A methionine on a loop, the first of two in a row, is the most distinctive residue of this site on a DUF4232 domain-containing protein from Mycobacteriales. The binder is a nanobody. Every structure and binding outcome here comes from computation rather than experiment.

Target sequence: MDITAHTLSPGMMHRAVELSFALAADTPPCAIGGYPGVDTGEGGPVLHARRTPRGYMGGLPRDDDTPPVVTVLPGRPARAVVEGSAMGPAGEDCPLYTSLAVTAPDSTDTRTVHTTIDTCALEVHPVTS

Starting nanobody: QVQLQESGGGLVQAGGSLRLSCAASGFTFSRYNMGWYRQAPGKEREFVAAISFKGKLNYADSVKGRFTISRDNAKNTVYLQMNSLKPEDTAVYYCAAEDLIDFRLEEYWGQGTQVTVSS

Modelled complex:
Amino acid sequence: MDITAHTLSPGMMHRAVELSFALAADTPPCAIGGYPGVDTGEGGPVLHARRTPRGYMGGLPRDDDTPPVVTVLPGRPARAVVEGSAMGPAGEDCPLYTSLAVTAPDSTDTRTVHTTIDTCALEVHPVTS
Amino acid sequence: QVQLQESGGGLVQAGGSLRLSCAASGFTFSRYNMGWYRQAPGKEREFVAAISFKGKLNYADSVKGRFTISRDNAKNTVYLQMNSLKPEDTAVYYCAAEDLIDFRLEEYWGQGTQVTVSS
Repeated sequence: MDITAHTLSPGMMHRAVELSFALAADTPPCAIGGYPGVDTGEGGPVLHARRTPRGYMGGLPRDDDTPPVVTVLPGRPARAVVEGSAMGPAGEDCPLYTSLAVTAPDSTDTRTVHTTIDTCALEVHPVTS
Repeated sequence: QVQLQESGGGLVQAGGSLRLSCAASGFTFSRYNMGWYRQAPGKEREFVAAISFKGKLNYADSVKGRFTISRDNAKNTVYLQMNSLKPEDTAVYYCAAEDLIDFRLEEYWGQGTQVTVSS
């Protein structure tokens, strides 16, 4: 499973990164569902992403908190949104993190993903197609 | 009843300036982060500028050095000073307010004011 990320366009104090879970070369299709594990890497204190069905910039549709099962096919990765807030509850500045430690749903294999996010708190939403 | 009322939009030539205002009511203004977004025809709404309840500033790269956001808590008003305007700044500009307590944010939007920059 190859894991990559790209930054989504920011909001006022909102930040988001979209994770992509793609089949490695010559890997059979697989199914994944539920929440990735996401921790921050370098840049500040470790933040552990809370699992939430949706947030400001991503997640499941309203009225349906059930994480889907996604079949990962060649050229058809699964996706998940990680989001945070660029300001702490007392208005404090937030560290700029330069990597995330990501574990696919129902896996123990953690990967370092190089991306940036300035945040004081972290959420992750379920994988979707 | 929360209300955000934008004003100050209009037609201006490239290189000119406009100052947008957003008058707020129905909430404790000094507790809220305030900001501006814009939406050009056929494009998604994009972030422009924000000022936190503690006065921390944040700008989109496309407007840094040209736009200045400020707030006046005594008048419950947020401002956007727009200088060196370009035709690509043409959009409807929206005032927004959010209470940043948790990731479940309460947000409010104005109805928008048109800014048109002619070449």

Numbering runs sequentially along each chain, not by an antibody scheme. That methionine, target M12, initially meets binder Y37 and F47 in the framework, A50 and N58 in CDR2, and E98 in CDR3. Each variant is made from the best binder so far, the parent sequence, and compared with it.

## Variant 1

The variant with G to E at position 35, F to M at 53 and F to N at 103 loses much of its predicted affinity. In the parent sequence, G35 grazes target M12, F53 rests on target M87, and F103 covers target G84, S85, A121 and E123. The variant cannot be placed reliably, so no single edit can be blamed.

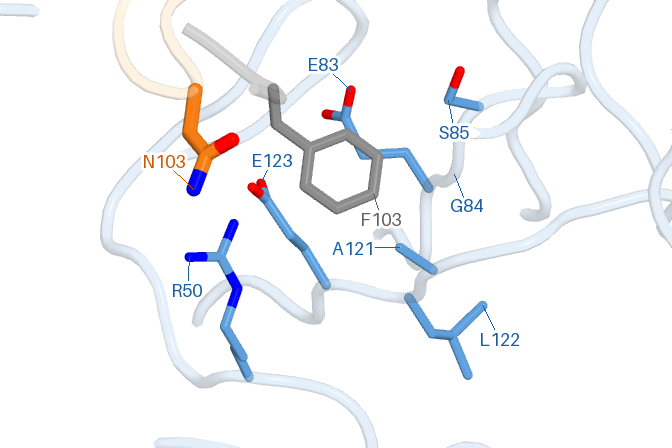
F to N at position 103, overlaid on the parent's pose near target G84, S85, A121 and E123, with the old side chain gray, the new orange and the target's residues blue. These views use one predicted model apiece and draw its polar contacts as dashes; the text follows the consensus of the predictions, so the two can differ.

## Variant 2

With F to L at position 53 and K to N at 56, the predicted interface is worse than the parent's. No dependable pose emerges, but the edits remove a ring lying against target M87 and the charge paired with target D93. Either loss could matter.

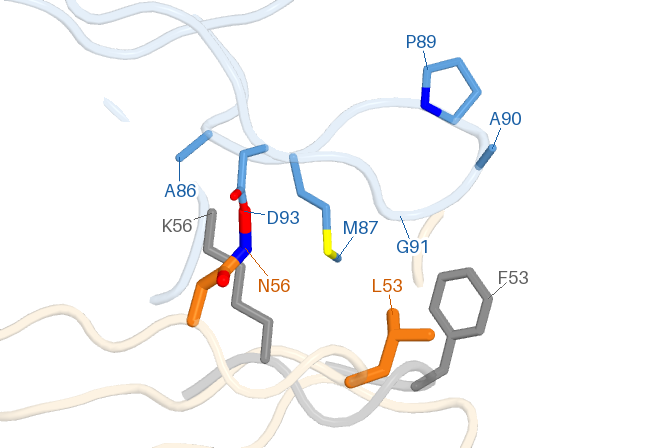
F to L at position 53 and K to N at 56, near target M87 and D93.

## Variant 3

Next come N to V at position 33 and S to M at 52: predicted affinity worsens. Binder V33 presses on target M12, M13 and M87, which asparagine only brushes, and position 52 reaches target M13 as well as M87. However, binder N58 loses its hydrogen bond to the target M12 backbone, so the extra packing may disturb the loop's fit.

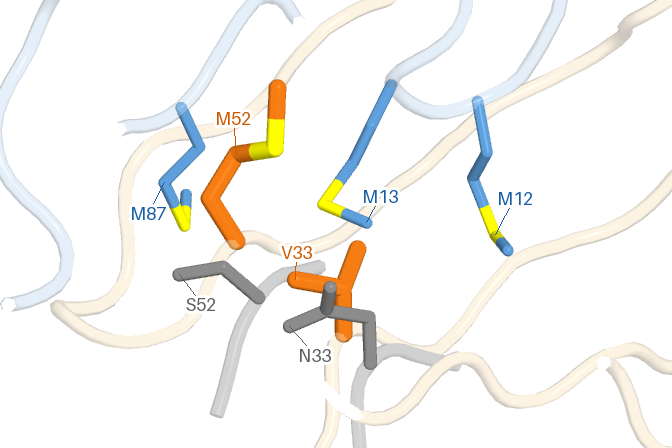
N to V at position 33 and S to M at 52, near target M12, M13 and M87.

## Variant 4

The variant with N to D at position 58 and E to N at 98 gains predicted affinity. Position 58 shifts its backbone hydrogen bond from target M12 to M13, packs against M13 and forms a salt bridge with target R15. Position 98 leaves target H14 but stays against M12. The new charge pair plausibly explains the gain, though neither edit is tested alone. Both enter the parent sequence.

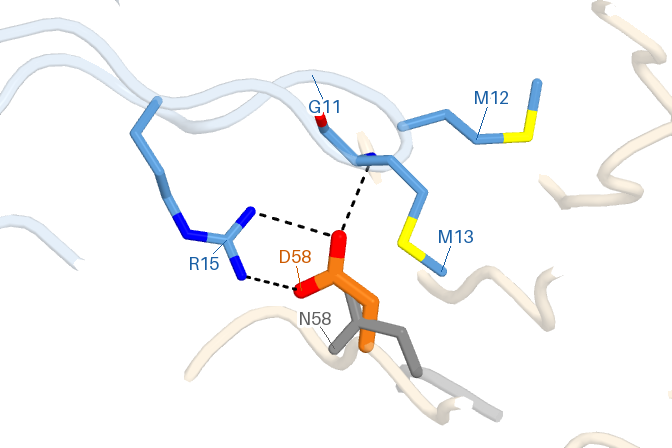
N to D at position 58, near target M12, M13 and R15.

## Variant 5

With D to N at position 58 and N to L at 98, the predicted interface is far worse. There is no trustworthy pose to inspect. Neutral asparagine cannot keep the salt bridge to target R15, and leucine may fit poorly beside target M12.

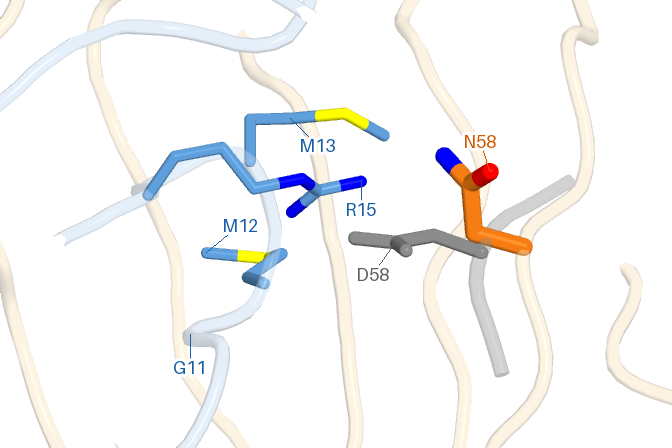
D to N at position 58, near target M13 and R15.

## Variant 6

The edits are G to D at position 35 and K to L at 54: predicted affinity falls sharply. In the parent sequence, G35 skims target M12 and K54 skims target A90 and G91. The variant's placement is uncertain, but a charged side chain replacing glycine could crowd the methionine.

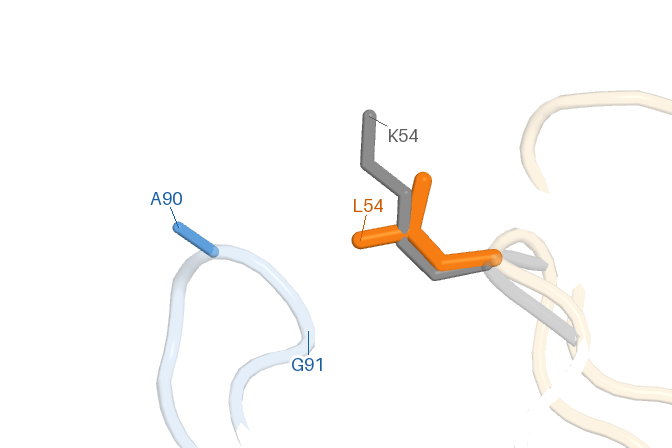
K to L at position 54, overlaid on the parent's pose near target A90 and G91.

## Variant 7

The variant with L to Y at position 105 gains predicted affinity. Leucine contacts only target Y56, whereas tyrosine lies against target G55 and Y56 and hydrogen bonds to E123. A ring tipped with a hydroxyl seems to suit this aromatic and acidic patch. Binder N98 and L100 also gain contacts with target Y56, although L100 leaves target M87. The edit is carried forward.

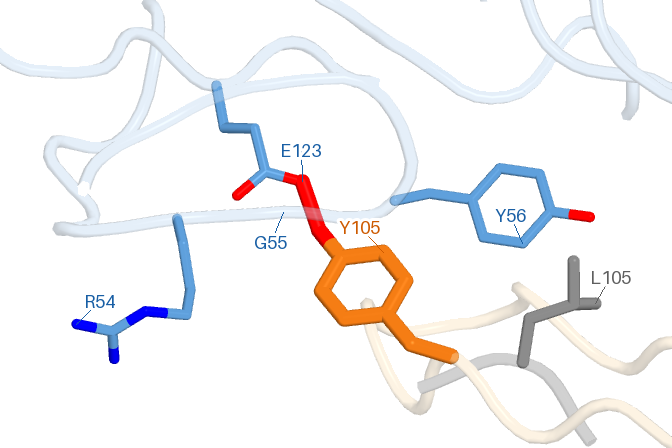
L to Y at position 105, near target G55, Y56 and E123.

## Variant 8

With F to Y at position 53, K to L at 54 and F to G at 103, the predicted interface is better, and all three edits join the parent sequence. Binder Y53 keeps target M87 but leaves G91, while L54 covers target A90 as well as G91. Binder A96 now meets target M12.

Glycine at 103 gives up packing against target R50, A121, L122 and E123, so the contacts do not readily explain the gain. Leucine's acceptance at 54 does suggest that position 35 is the trouble in variant 6.

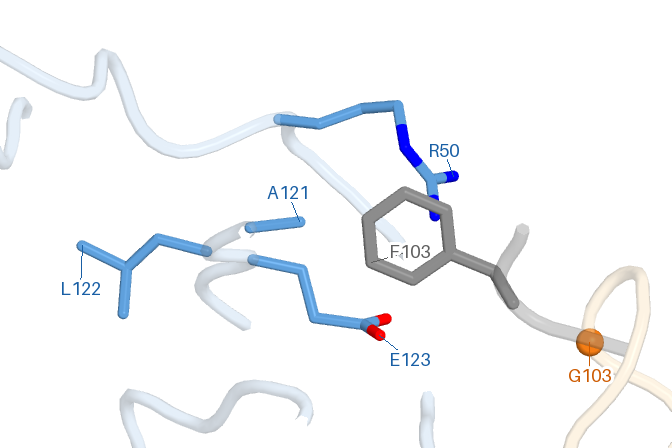
F to G at position 103, near target R50, A121, L122 and E123.

## Variant 9

Next is S to N at position 52: predicted affinity drops steeply. Serine touches target M13 and M87, but asparagine keeps only M13. Binder L54 also loses target G91, and binder N98 loses a hydrogen bond to the target M12 backbone. Together with variant 3, this suggests that larger side chains fit poorly here.

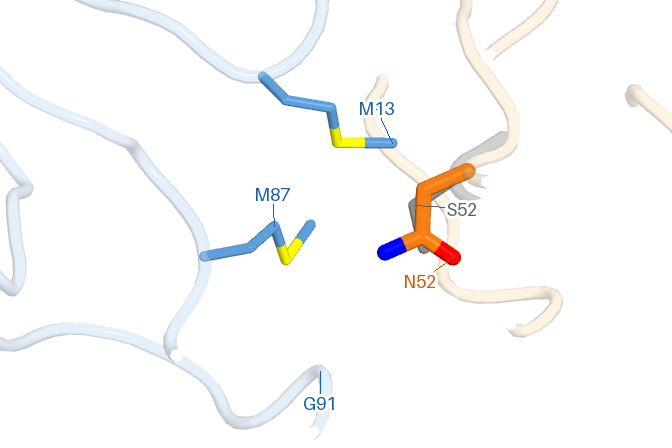
S to N at position 52, near target M13, M87 and G91.

## Variant 10

The variant with G to R at position 35 and D to K at 58 suffers a large loss of predicted affinity. Without a reliable pose, two explanations remain open: arginine may crowd target M12, and lysine may repel target R15 where aspartate attracts it.

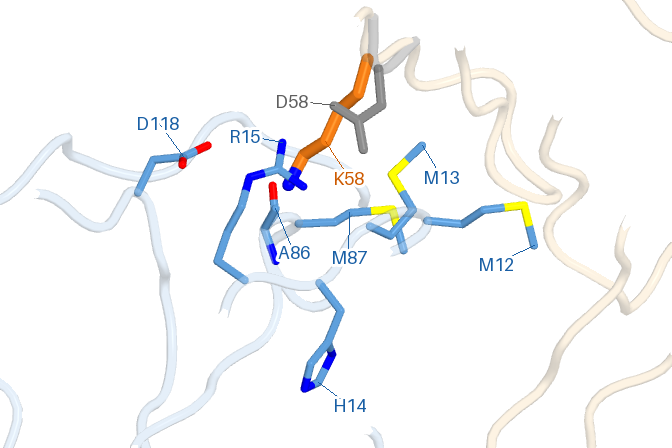
D to K at position 58, overlaid on the parent's pose near target M13 and R15.

## Variant 11

With M to I at position 34, A to L at 50 and Y to S at 105, the predicted interface is far worse. No convincing pose forms. Positions 34 and 50 border target M12 in the parent, where leucine may be too bulky, and serine probably cannot span target Y56 and E123 as tyrosine does.

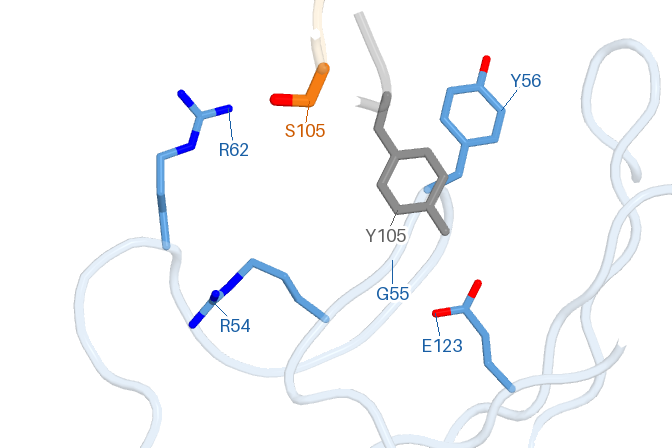
Y to S at position 105, overlaid on the parent's pose near target G55, Y56 and E123.

## Variant 12

The edit is M to W at position 34: predicted affinity is about the same. Both side chains only graze target M12, suggesting that this position contributes little directly. Binder L54 picks up target M87, but the parent sequence stays unchanged.

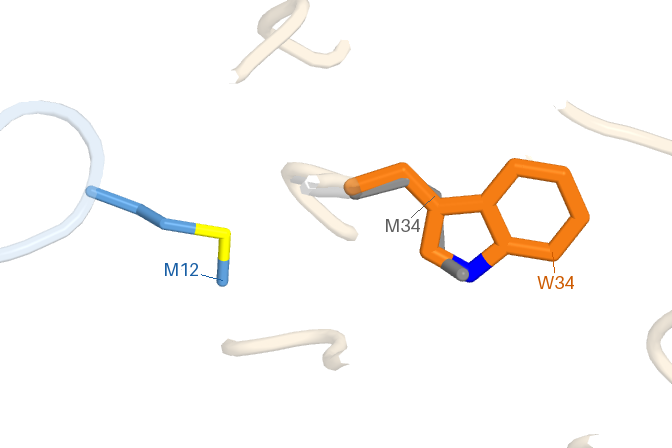
M to W at position 34, near target M12.

## Variant 13

The variant with N to I at position 98 and Y to N at 105 loses a great deal of predicted affinity. Isoleucine still touches target M12 and Y56, but its side chain cannot replace asparagine's hydrogen bonds to them. Position 105 loses target G55, Y56 and E123, and binder E107 loses its bond to Y56. Binder R104 pairs with target E123 but also nears the positive target R50. The polar network around target Y56 appears hard to replace.

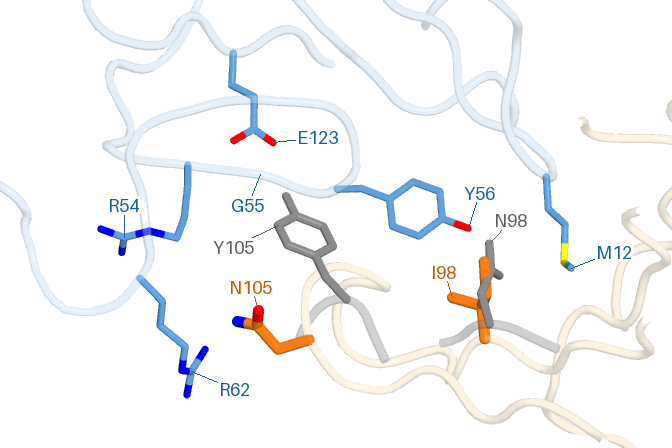
N to I at position 98 and Y to N at 105, near target M12, Y56 and E123.

## Variant 14

With N to D at position 33 and D to R at 99, the predicted interface roughly equals the parent's. Position 33 loosens against target M13, and 99 has no lasting contact either way. Binder Y37 and Y105 gain hydrogen bonds to target Y56 and H14, respectively, perhaps offsetting lost contacts with target M12. Neither edit is kept.

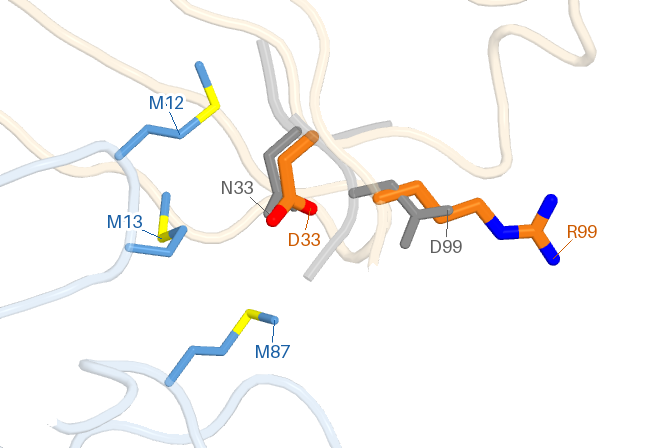
N to D at position 33 and D to R at 99, with target M12, M13 and M87.

## Variant 15

The edits are D to N at position 58, N to E at 98 and Y to L at 105: predicted affinity worsens greatly. No reliable pose remains. Restoring these starting residues removes the side chains that bond to target R15, Y56 and E123, which supports their joint importance without ranking them.

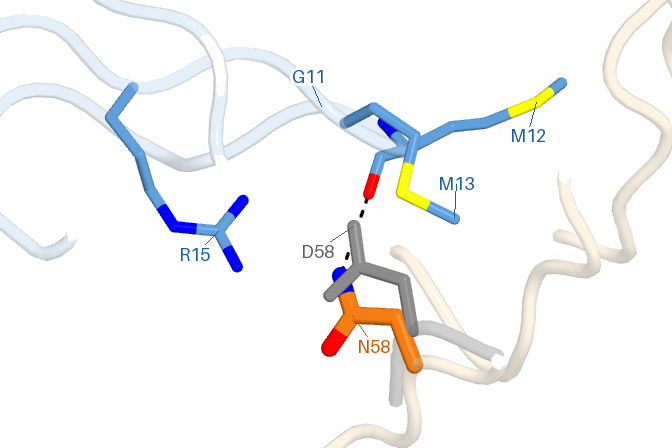
D to N at position 58, near target M12, M13 and R15.

## What the predictions favor

The best design is variant 8, which includes the edits of variants 4 and 7 and is predicted to bind far better than the start, with a confidently modelled interface.

Final sequence: QVQLQESGGGLVQAGGSLRLSCAASGFTFSRYNMGWYRQAPGKEREFVAAISYLGKLDYADSVKGRFTISRDNAKNTVYLQMNSLKPEDTAVYYCAANDLIDGRYEEYWGQGTQVTVSS

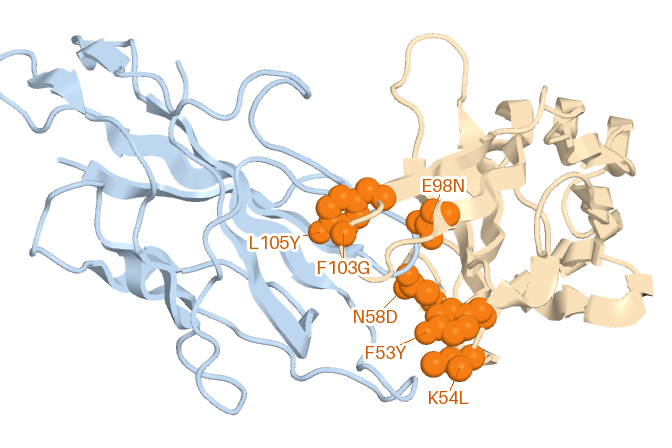
The final complex, with the target pale blue, the binder pale orange and side chains that differ from the start as orange spheres.

The predictions favor a snug pocket for target M12, lined by the binder's aromatic Y37 and F47 and small A50 and A96. Beside it, they favor a small serine at 52 against target M13 and M87, with binder Y53 on M87 and binder L54 over target A90 and G91.

Polar partners surround this core: aspartate at 58 for target R15, lysine at 56 for target D93, asparagine at 98 for the target's M12 backbone and Y56, and tyrosine at 105 for target Y56 and E123. Single edits support the choices at 52 and 105, while the others rest on combined edits or modelled contacts.

The predictions argue against enlarging position 52 or shrinking 105. More tentatively, they discourage a charged side chain in place of glycine at 35, bulk at 50, a hydrophobic residue at 98, and losing the charge at 56 or 58.